# Reading a minibinder interface on an OmpA-like domain

The starting design is an 84-residue minibinder, and its target is an OmpA-like domain-containing protein from Photobacterium.

Target sequence: MPSAKILLTELPEMRQTVYFDKDSYELDATNQRDLDAIAVRLRQHPDSFIVVVGHSDDSGNEEENIVLSYERAFSVAIYISSVFGVEEERIQIVAAGFSEKIAKGSSEADKRKNRRVEVLSPKAIVRTLSATPDPKY

Starting binder sequence: GINIYLEPGSVRLPEVEKMEGVLRAFLQPPREDKDYRFYNVLVKLKSGEWLLFSIRIKKSFSSPEEDKKLIEEDVKEVLKELNQ

Computed backbone of the complex, before any changes:
């Protein structure tokens, strides 16, 4: 049965990507500066959410790359939440391993493009599930 | 194998994933206050777009065991309405 009401938040125009060295999930000063701009915008829009998607190149096995991609995404999420006080429930972590490669070659330049975390602000759809809007009648 | 994963306690919603244009759908563990249980559902579309459903269910309306099915039905209905 369709809901009586669908509420959407307007997505902030936001996509930021930070990159990592092989086998690393450490944030350097360049990464931190790039993330500071995103964190400031998140505070300006307190009803927004972000998805933090971790990625790896395809070196090594899938299970290890899922873990590495998680660790990368986690490092970014913790930086945003702890440094800027963004509530953890507004930050969703995704570990994609190498399933979402943006460069498919085997060169080091291509692998560098895949060792990344993407910070995205998705559309939010707000729903309330309850009895009909006017149950007294 | 499994190429996309969320934090512990998240479960997939296979009934939502069967819908046209949906790649993955995840239900996170609930949070609650006195009157409501709150859920996030994260949907990855085949287009590459992400959607976030922020759902609250009044505790008088359902038991926790009923919530997953109610959420799947609501998310599917909304996706049908948005897909056109």

All structures and binding outcomes here are computed predictions, and none is measured.

The binder's third strand pairs with a target strand through backbone hydrogen bonds to target K123, I125, R127 and L129. Its second helix lies alongside, where binder D74 forms a salt bridge with target R127. Binder L42 and W50 rest against target V51, while the binder's N-terminal loop reaches target V94, A95 and a helix carrying I66 and Y70.

Each trial makes one change to the current lead, the best binder so far.

## Trial 1: E to V at position 77

If the starting design acquires this change, which way would binding move?

Prediction: Probably nowhere. Neither glutamate nor valine at this site in the binder's second helix keeps a steady contact with the target, so removing the charge appears to matter little. The starting design remains the current lead.

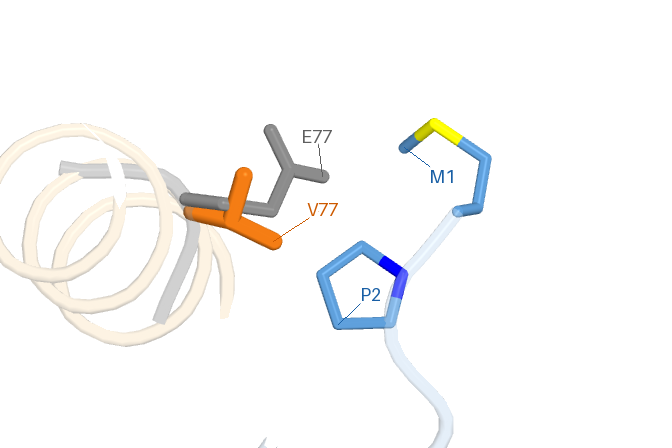
E to V at binder position 77, with the old side chain gray, the new one orange, and target M1 and P2 blue. The close-ups each come from a single predicted structure, whose polar contacts are dashed; the description keeps to bonds found in a majority of the models.

## Trial 2: F to I at position 26

What does this change do to the strength of the complex?

Prediction: Strengthens it, and I26 is carried forward. In the binder's first strand, phenylalanine has no lasting target contact, and isoleucine only grazes target V94. Elsewhere, binder L42 gains packing against target F49 and Q92, and binder L51 against target I125, while binder L6 and W50 lose target V94. The benefit may be indirect, with a smaller, strand-friendly side chain letting its neighbours settle differently.

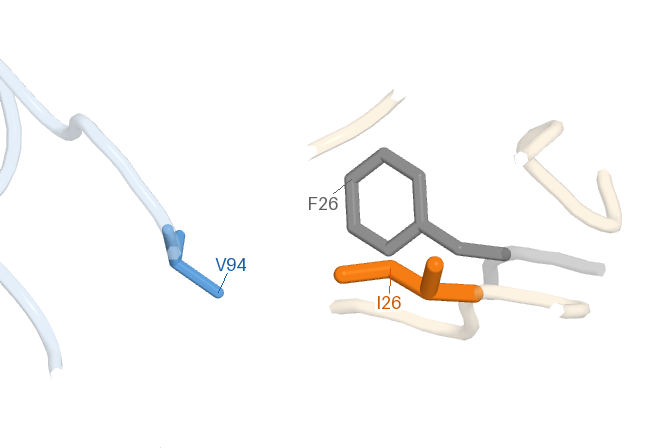
F to I at binder position 26, with target V94.

## Trial 3: E to F at position 77

Does phenylalanine here favour binding or disfavour it?

Prediction: Neither, it seems. The glutamate just brushes target P2, and the phenylalanine just brushes target R127. The ring apparently finds little surface to cover from this helix position, and the current lead keeps E77.

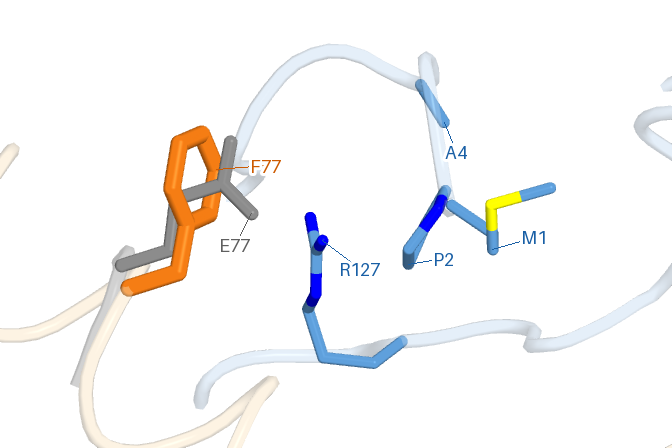
E to F at binder position 77, with target M1, P2, A4 and R127.

## Trial 4: L to N at position 52

Good or bad for binding: asparagine in place of this third-strand leucine?

Prediction: Good, and N52 joins the current lead. Leucine lies against target F49, P122 and A124. Asparagine keeps the last two, preserves the strand pairing and adds a hydrogen bond to the backbone of target D47. Binder N40 now covers target F49, and binder I2 reaches target E100. The amide plausibly helps by linking the paired strand to a neighbouring target loop, through a bond that leucine's side chain cannot make.

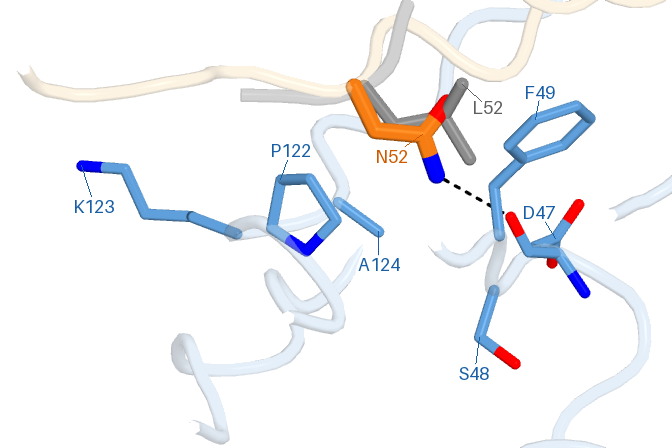
L to N at binder position 52, with target D47, F49, P122 and A124.

## Trial 5: S to I at position 54

If the current lead takes on isoleucine here, which way would binding move?

Prediction: It most likely stays flat, so S54 remains. This third-strand serine hydrogen-bonds to target D47 and touches target V126. Isoleucine keeps the backbone pairing and adds packing on target A124, but gives up the side-chain bond, and binder N52 also loses its bond to target D47. The added packing may roughly offset the lost polar contacts.

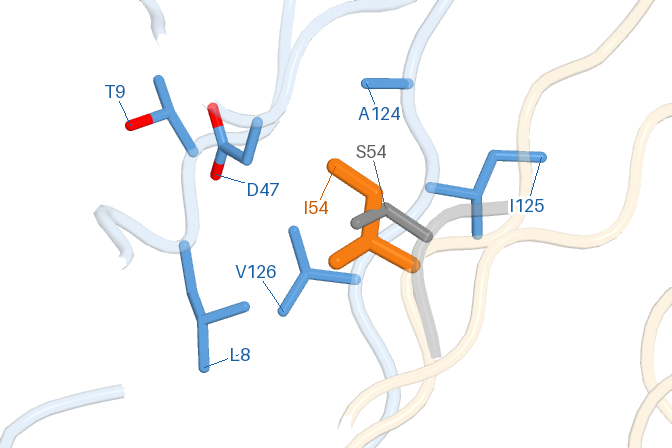
S to I at binder position 54, with target D47, A124, I125 and V126.

## Trial 6: L to F at position 42

What does an aromatic ring at this second-strand site do to the strength of the complex?

Prediction: Nothing notable. Both side chains sit against target F49, V51 and Q92, with some contacts traded elsewhere. In this binder the largely hydrophobic patch seems to accept the ring without rewarding it, and L42 stays.

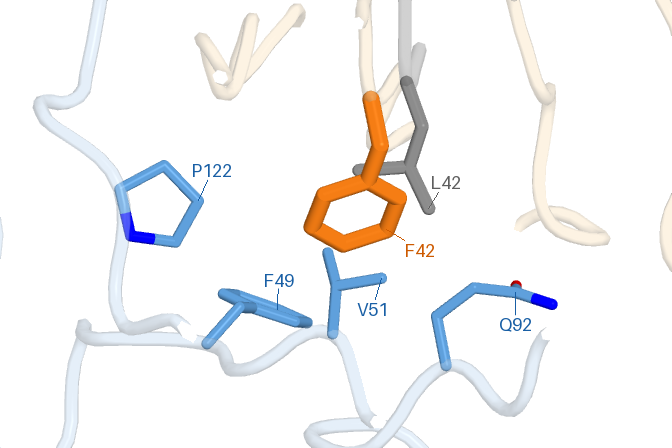
L to F at binder position 42, with target F49, V51, Q92 and P122.

## Trial 7: Y to L at position 36

Does this second-strand change favour binding or disfavour it?

Prediction: Neither, apparently. Tyrosine makes only glancing contact with target T128, and leucine makes no steady contact, so there is probably little to lose. The current lead keeps Y36.

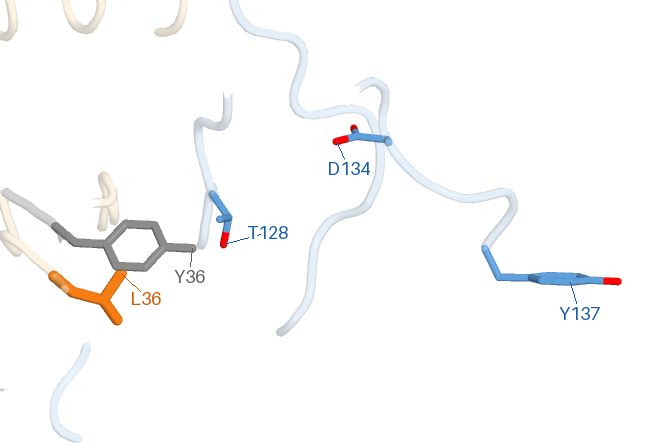
Y to L at binder position 36, with target T128, D134 and Y137.

## Trial 8: L to A at position 6

Good or bad for binding: alanine at this site in the N-terminal loop?

Prediction: Bad, by a wide margin, so L6 stays. Both residues only skim target Q92, so their own contacts do not explain the drop. Farther away, binder N52 loses its bond to target D47 and its packing on target A124. Leucine may support the binder's own structure in a way that positions the third strand.

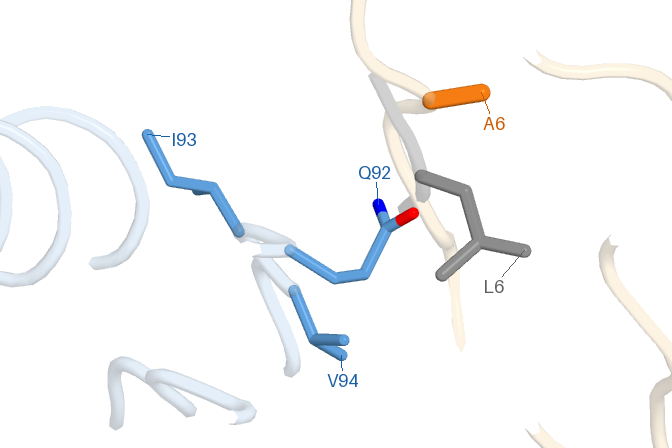
L to A at binder position 6, with target Q92, I93 and V94.

## Trial 9: Q to Y at position 28

Suppose the current lead acquires tyrosine at this first-strand site: where would binding go?

Prediction: Upward, most likely, and Y28 is carried forward. Glutamine touches target F49 and hydrogen-bonds to target Q92. Tyrosine does both and also packs against that glutamine, suggesting that a broad ring with a polar tip suits this mixed surface. The N-terminal loop may contribute too, as binder G1 and N3 gain hydrogen bonds to target S99 and A95 respectively. Binder K44 loses its salt bridge with target E100.

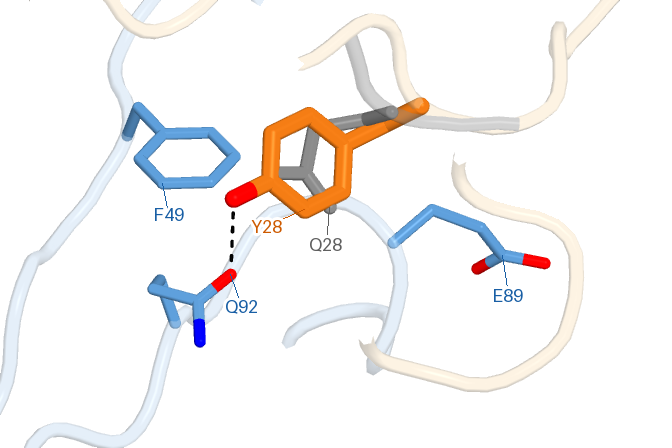
Q to Y at binder position 28, with target F49, E89 and Q92.

## Trial 10: F to E at position 53

What does glutamate at this third-strand site do to the strength of the complex?

Prediction: Weakens it greatly. Phenylalanine lies against target I125, whereas glutamate meets target R127 without forming a salt bridge. Binder I55 also loses its contact with that arginine. A nearby opposite charge seems a poor substitute for hydrophobic packing, and F53 is retained.

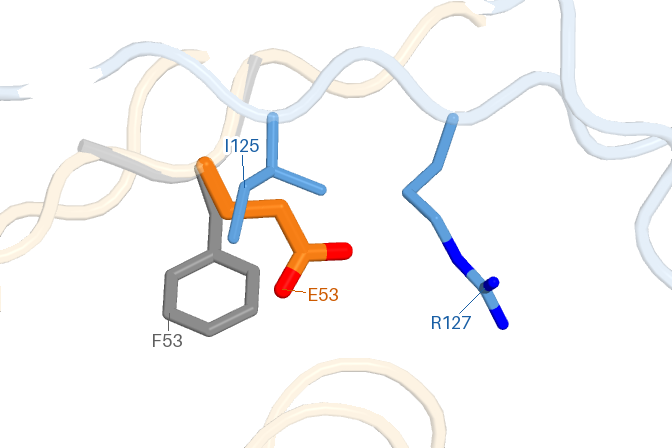
F to E at binder position 53, with target I125 and R127.

## Trial 11: E to L at position 77

Does leucine at this helix position favour binding or disfavour it?

Prediction: Strongly disfavours it, so E77 stays. Neither residue holds a steady target contact, yet the binder shifts, and its G1 and I2 lose contacts with target S99, V94 and A96. Local contacts do not explain this. Valine and phenylalanine are neutral here in earlier leads, so no general rule against hydrophobic residues follows.

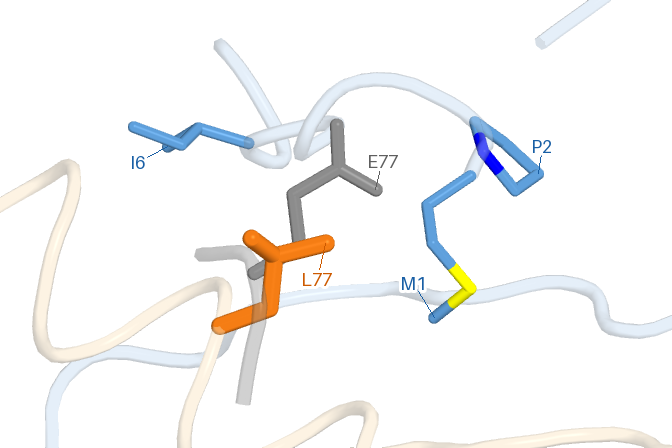
E to L at binder position 77, with target M1, P2 and I6.

## Trial 12: I to E at position 2

Good or bad for binding: glutamate near the binder's N terminus?

Prediction: Very bad, and I2 is kept. Isoleucine nestles against target V94, A96 and E100, while glutamate finds no stable partner. The binder moves, and its N3 loses its hydrogen bonds to target A95. Lost hydrophobic packing is a likely cause, perhaps compounded by repulsion from target E100.

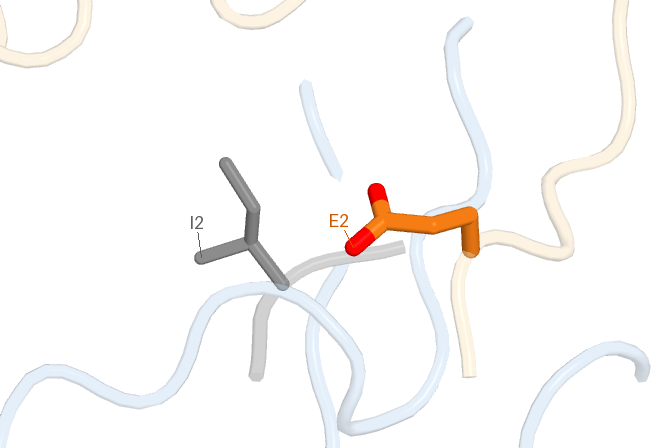
I to E at binder position 2, with the old binder laid onto the new pose and no target residue near enough to draw.

## Trial 13: L to A at position 42

If this second-strand leucine becomes alanine, which way would binding move?

Prediction: Sharply downward, most likely. Leucine covers target F49, V51 and Q92, but alanine scarcely reaches the last two. The binder repositions, and its G1 and I2 lose contacts. A methyl group is probably too small to fill this part of the interface, and L42 stays.

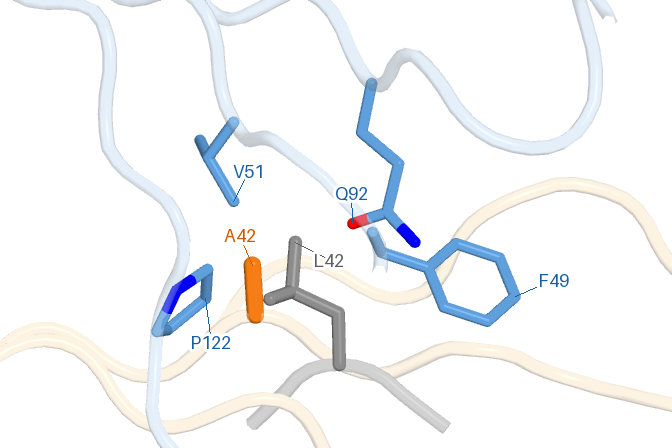
L to A at binder position 42, with target F49, V51, Q92 and P122.

## Trial 14: L to I at position 70

What does this second-helix change do to the strength of the complex?

Prediction: Nothing of note. Leucine rests on target P2, while isoleucine lightly touches target L129. Size and hydrophobicity are conserved, and the proline contact appears dispensable. The current lead keeps L70.

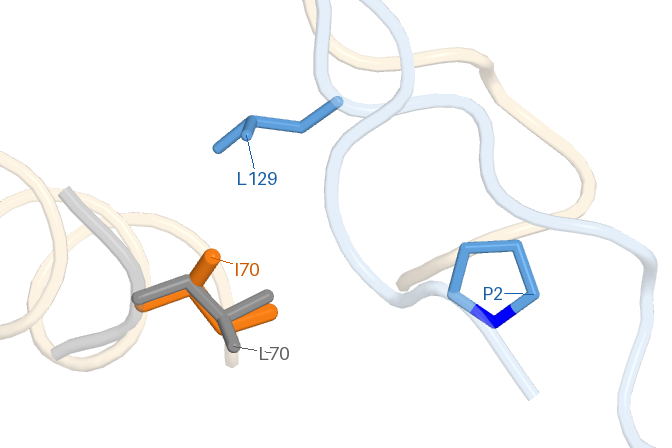
L to I at binder position 70, with target P2 and L129.

## Trial 15: K to L at position 58

Does leucine at the end of the strand pairing favour binding or disfavour it?

Prediction: Neither, it seems, so K58 remains. Lysine makes a backbone hydrogen bond with target L129 and lies against target S130, whereas leucine only grazes the former. This end of the pairing can apparently loosen at little cost.

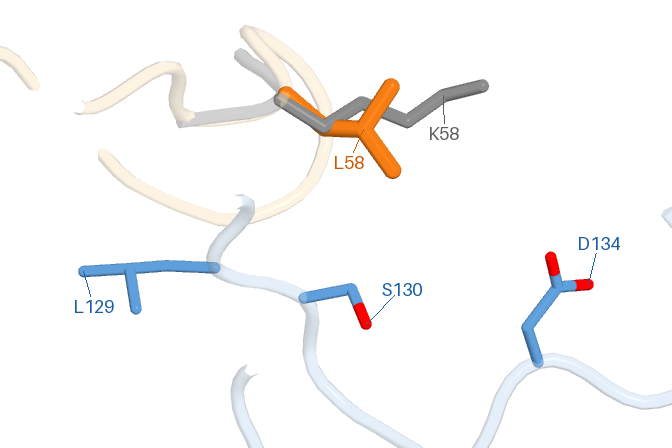
K to L at binder position 58, with target L129, S130 and D134.

## Trial 16: L to F at position 42

Good or bad for binding: phenylalanine here, now that the binder carries Y28?

Prediction: Decidedly bad, and L42 stays. The ring touches target F49 and V51 but loses leucine's contact with target Q92. The binder shifts, shedding contacts at its G1 and I2. The same change is neutral in trial 6, where the lead differs only at position 28. Binder Y28 also occupies target F49 and Q92, so the two rings may crowd one patch.

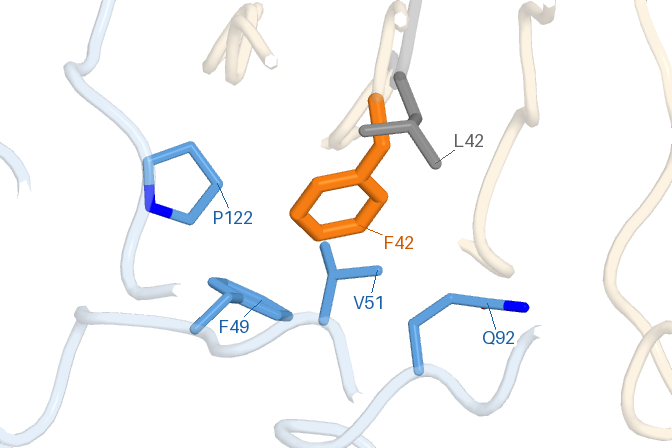
L to F at binder position 42, with target F49, V51, Q92 and P122.

## Trial 17: F to Q at position 61

If the current lead acquires glutamine at this loop site, where would binding go?

Prediction: Probably nowhere. Phenylalanine contacts target P2, L129, S130 and A131. Glutamine replaces that packing with a hydrogen bond to target S130, and binder K58 loses its backbone bond to target L129. This edge seems to tolerate either chemistry, and F61 is kept.

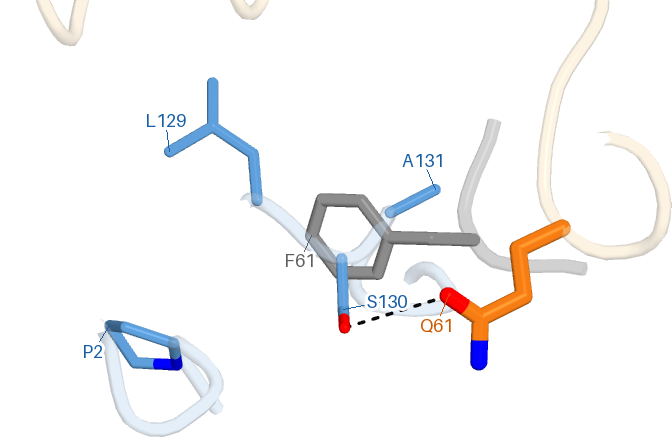
F to Q at binder position 61, with target P2, L129, S130 and A131.

## Trial 18: N to S at position 52

What does serine at this third-strand site do to the strength of the complex?

Prediction: Weakens it substantially, so N52 stays. Serine preserves the backbone pairing with target K123 and I125, but loses the bond to target D47 and the packing on target F49, P122 and A124. Leucine offers packing without that bond, and serine seems too short for either, which may be why asparagine outperforms both.

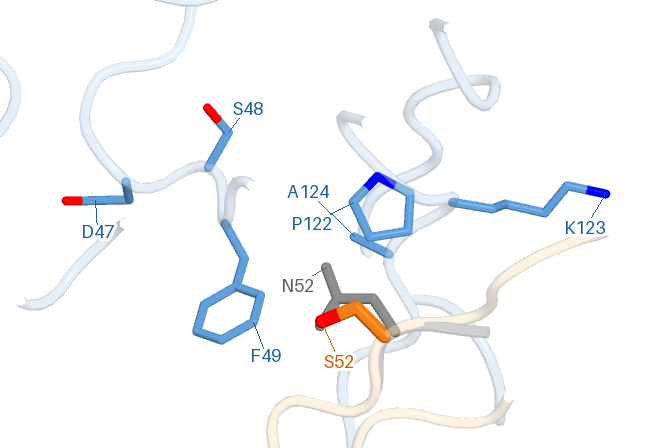
N to S at binder position 52, with target D47, F49, P122 and A124.

## The best design overall

The lead from trial 9 is the best of the series and is predicted to bind far better than the start. It carries F to I at position 26, Q to Y at position 28 and L to N at position 52.

Final binder sequence: GINIYLEPGSVRLPEVEKMEGVLRAILYPPREDKDYRFYNVLVKLKSGEWLNFSIRIKKSFSSPEEDKKLIEEDVKEVLKELNQ

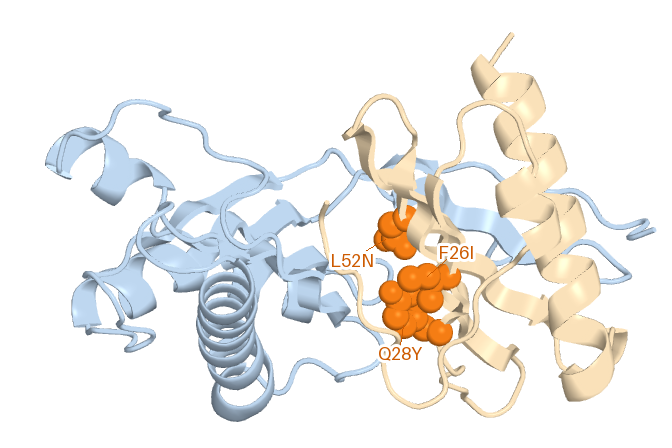
The whole final complex, with the target pale blue, the binder pale orange and the side chains that differ from the start as orange spheres.

## What this target wants from a binder

The predictions favour a binder strand paired along target K123 to L129, supported by well-fitted side chains. On that strand they prefer asparagine at position 52, which both packs and reaches the backbone of target D47, and phenylalanine over glutamate at position 53, against target I125.

Around target F49, V51 and Q92, they favour a medium-sized hydrophobic residue, leucine, at binder position 42, together with tyrosine at 28. The N-terminal loop does better with hydrophobic isoleucine at position 2, against target V94 and A96. Binder L6 and I26 are also preferred, probably for indirect reasons.

The changes to avoid, by these predictions, are glutamate at binder position 2 or 53, shortening at 6, 42 or 52, and, with Y28 present, phenylalanine at 42 or leucine at 77. The substitutions tried at 36, 54, 58, 61 and 70 make little difference, although tolerance in one lead may not carry over to the next.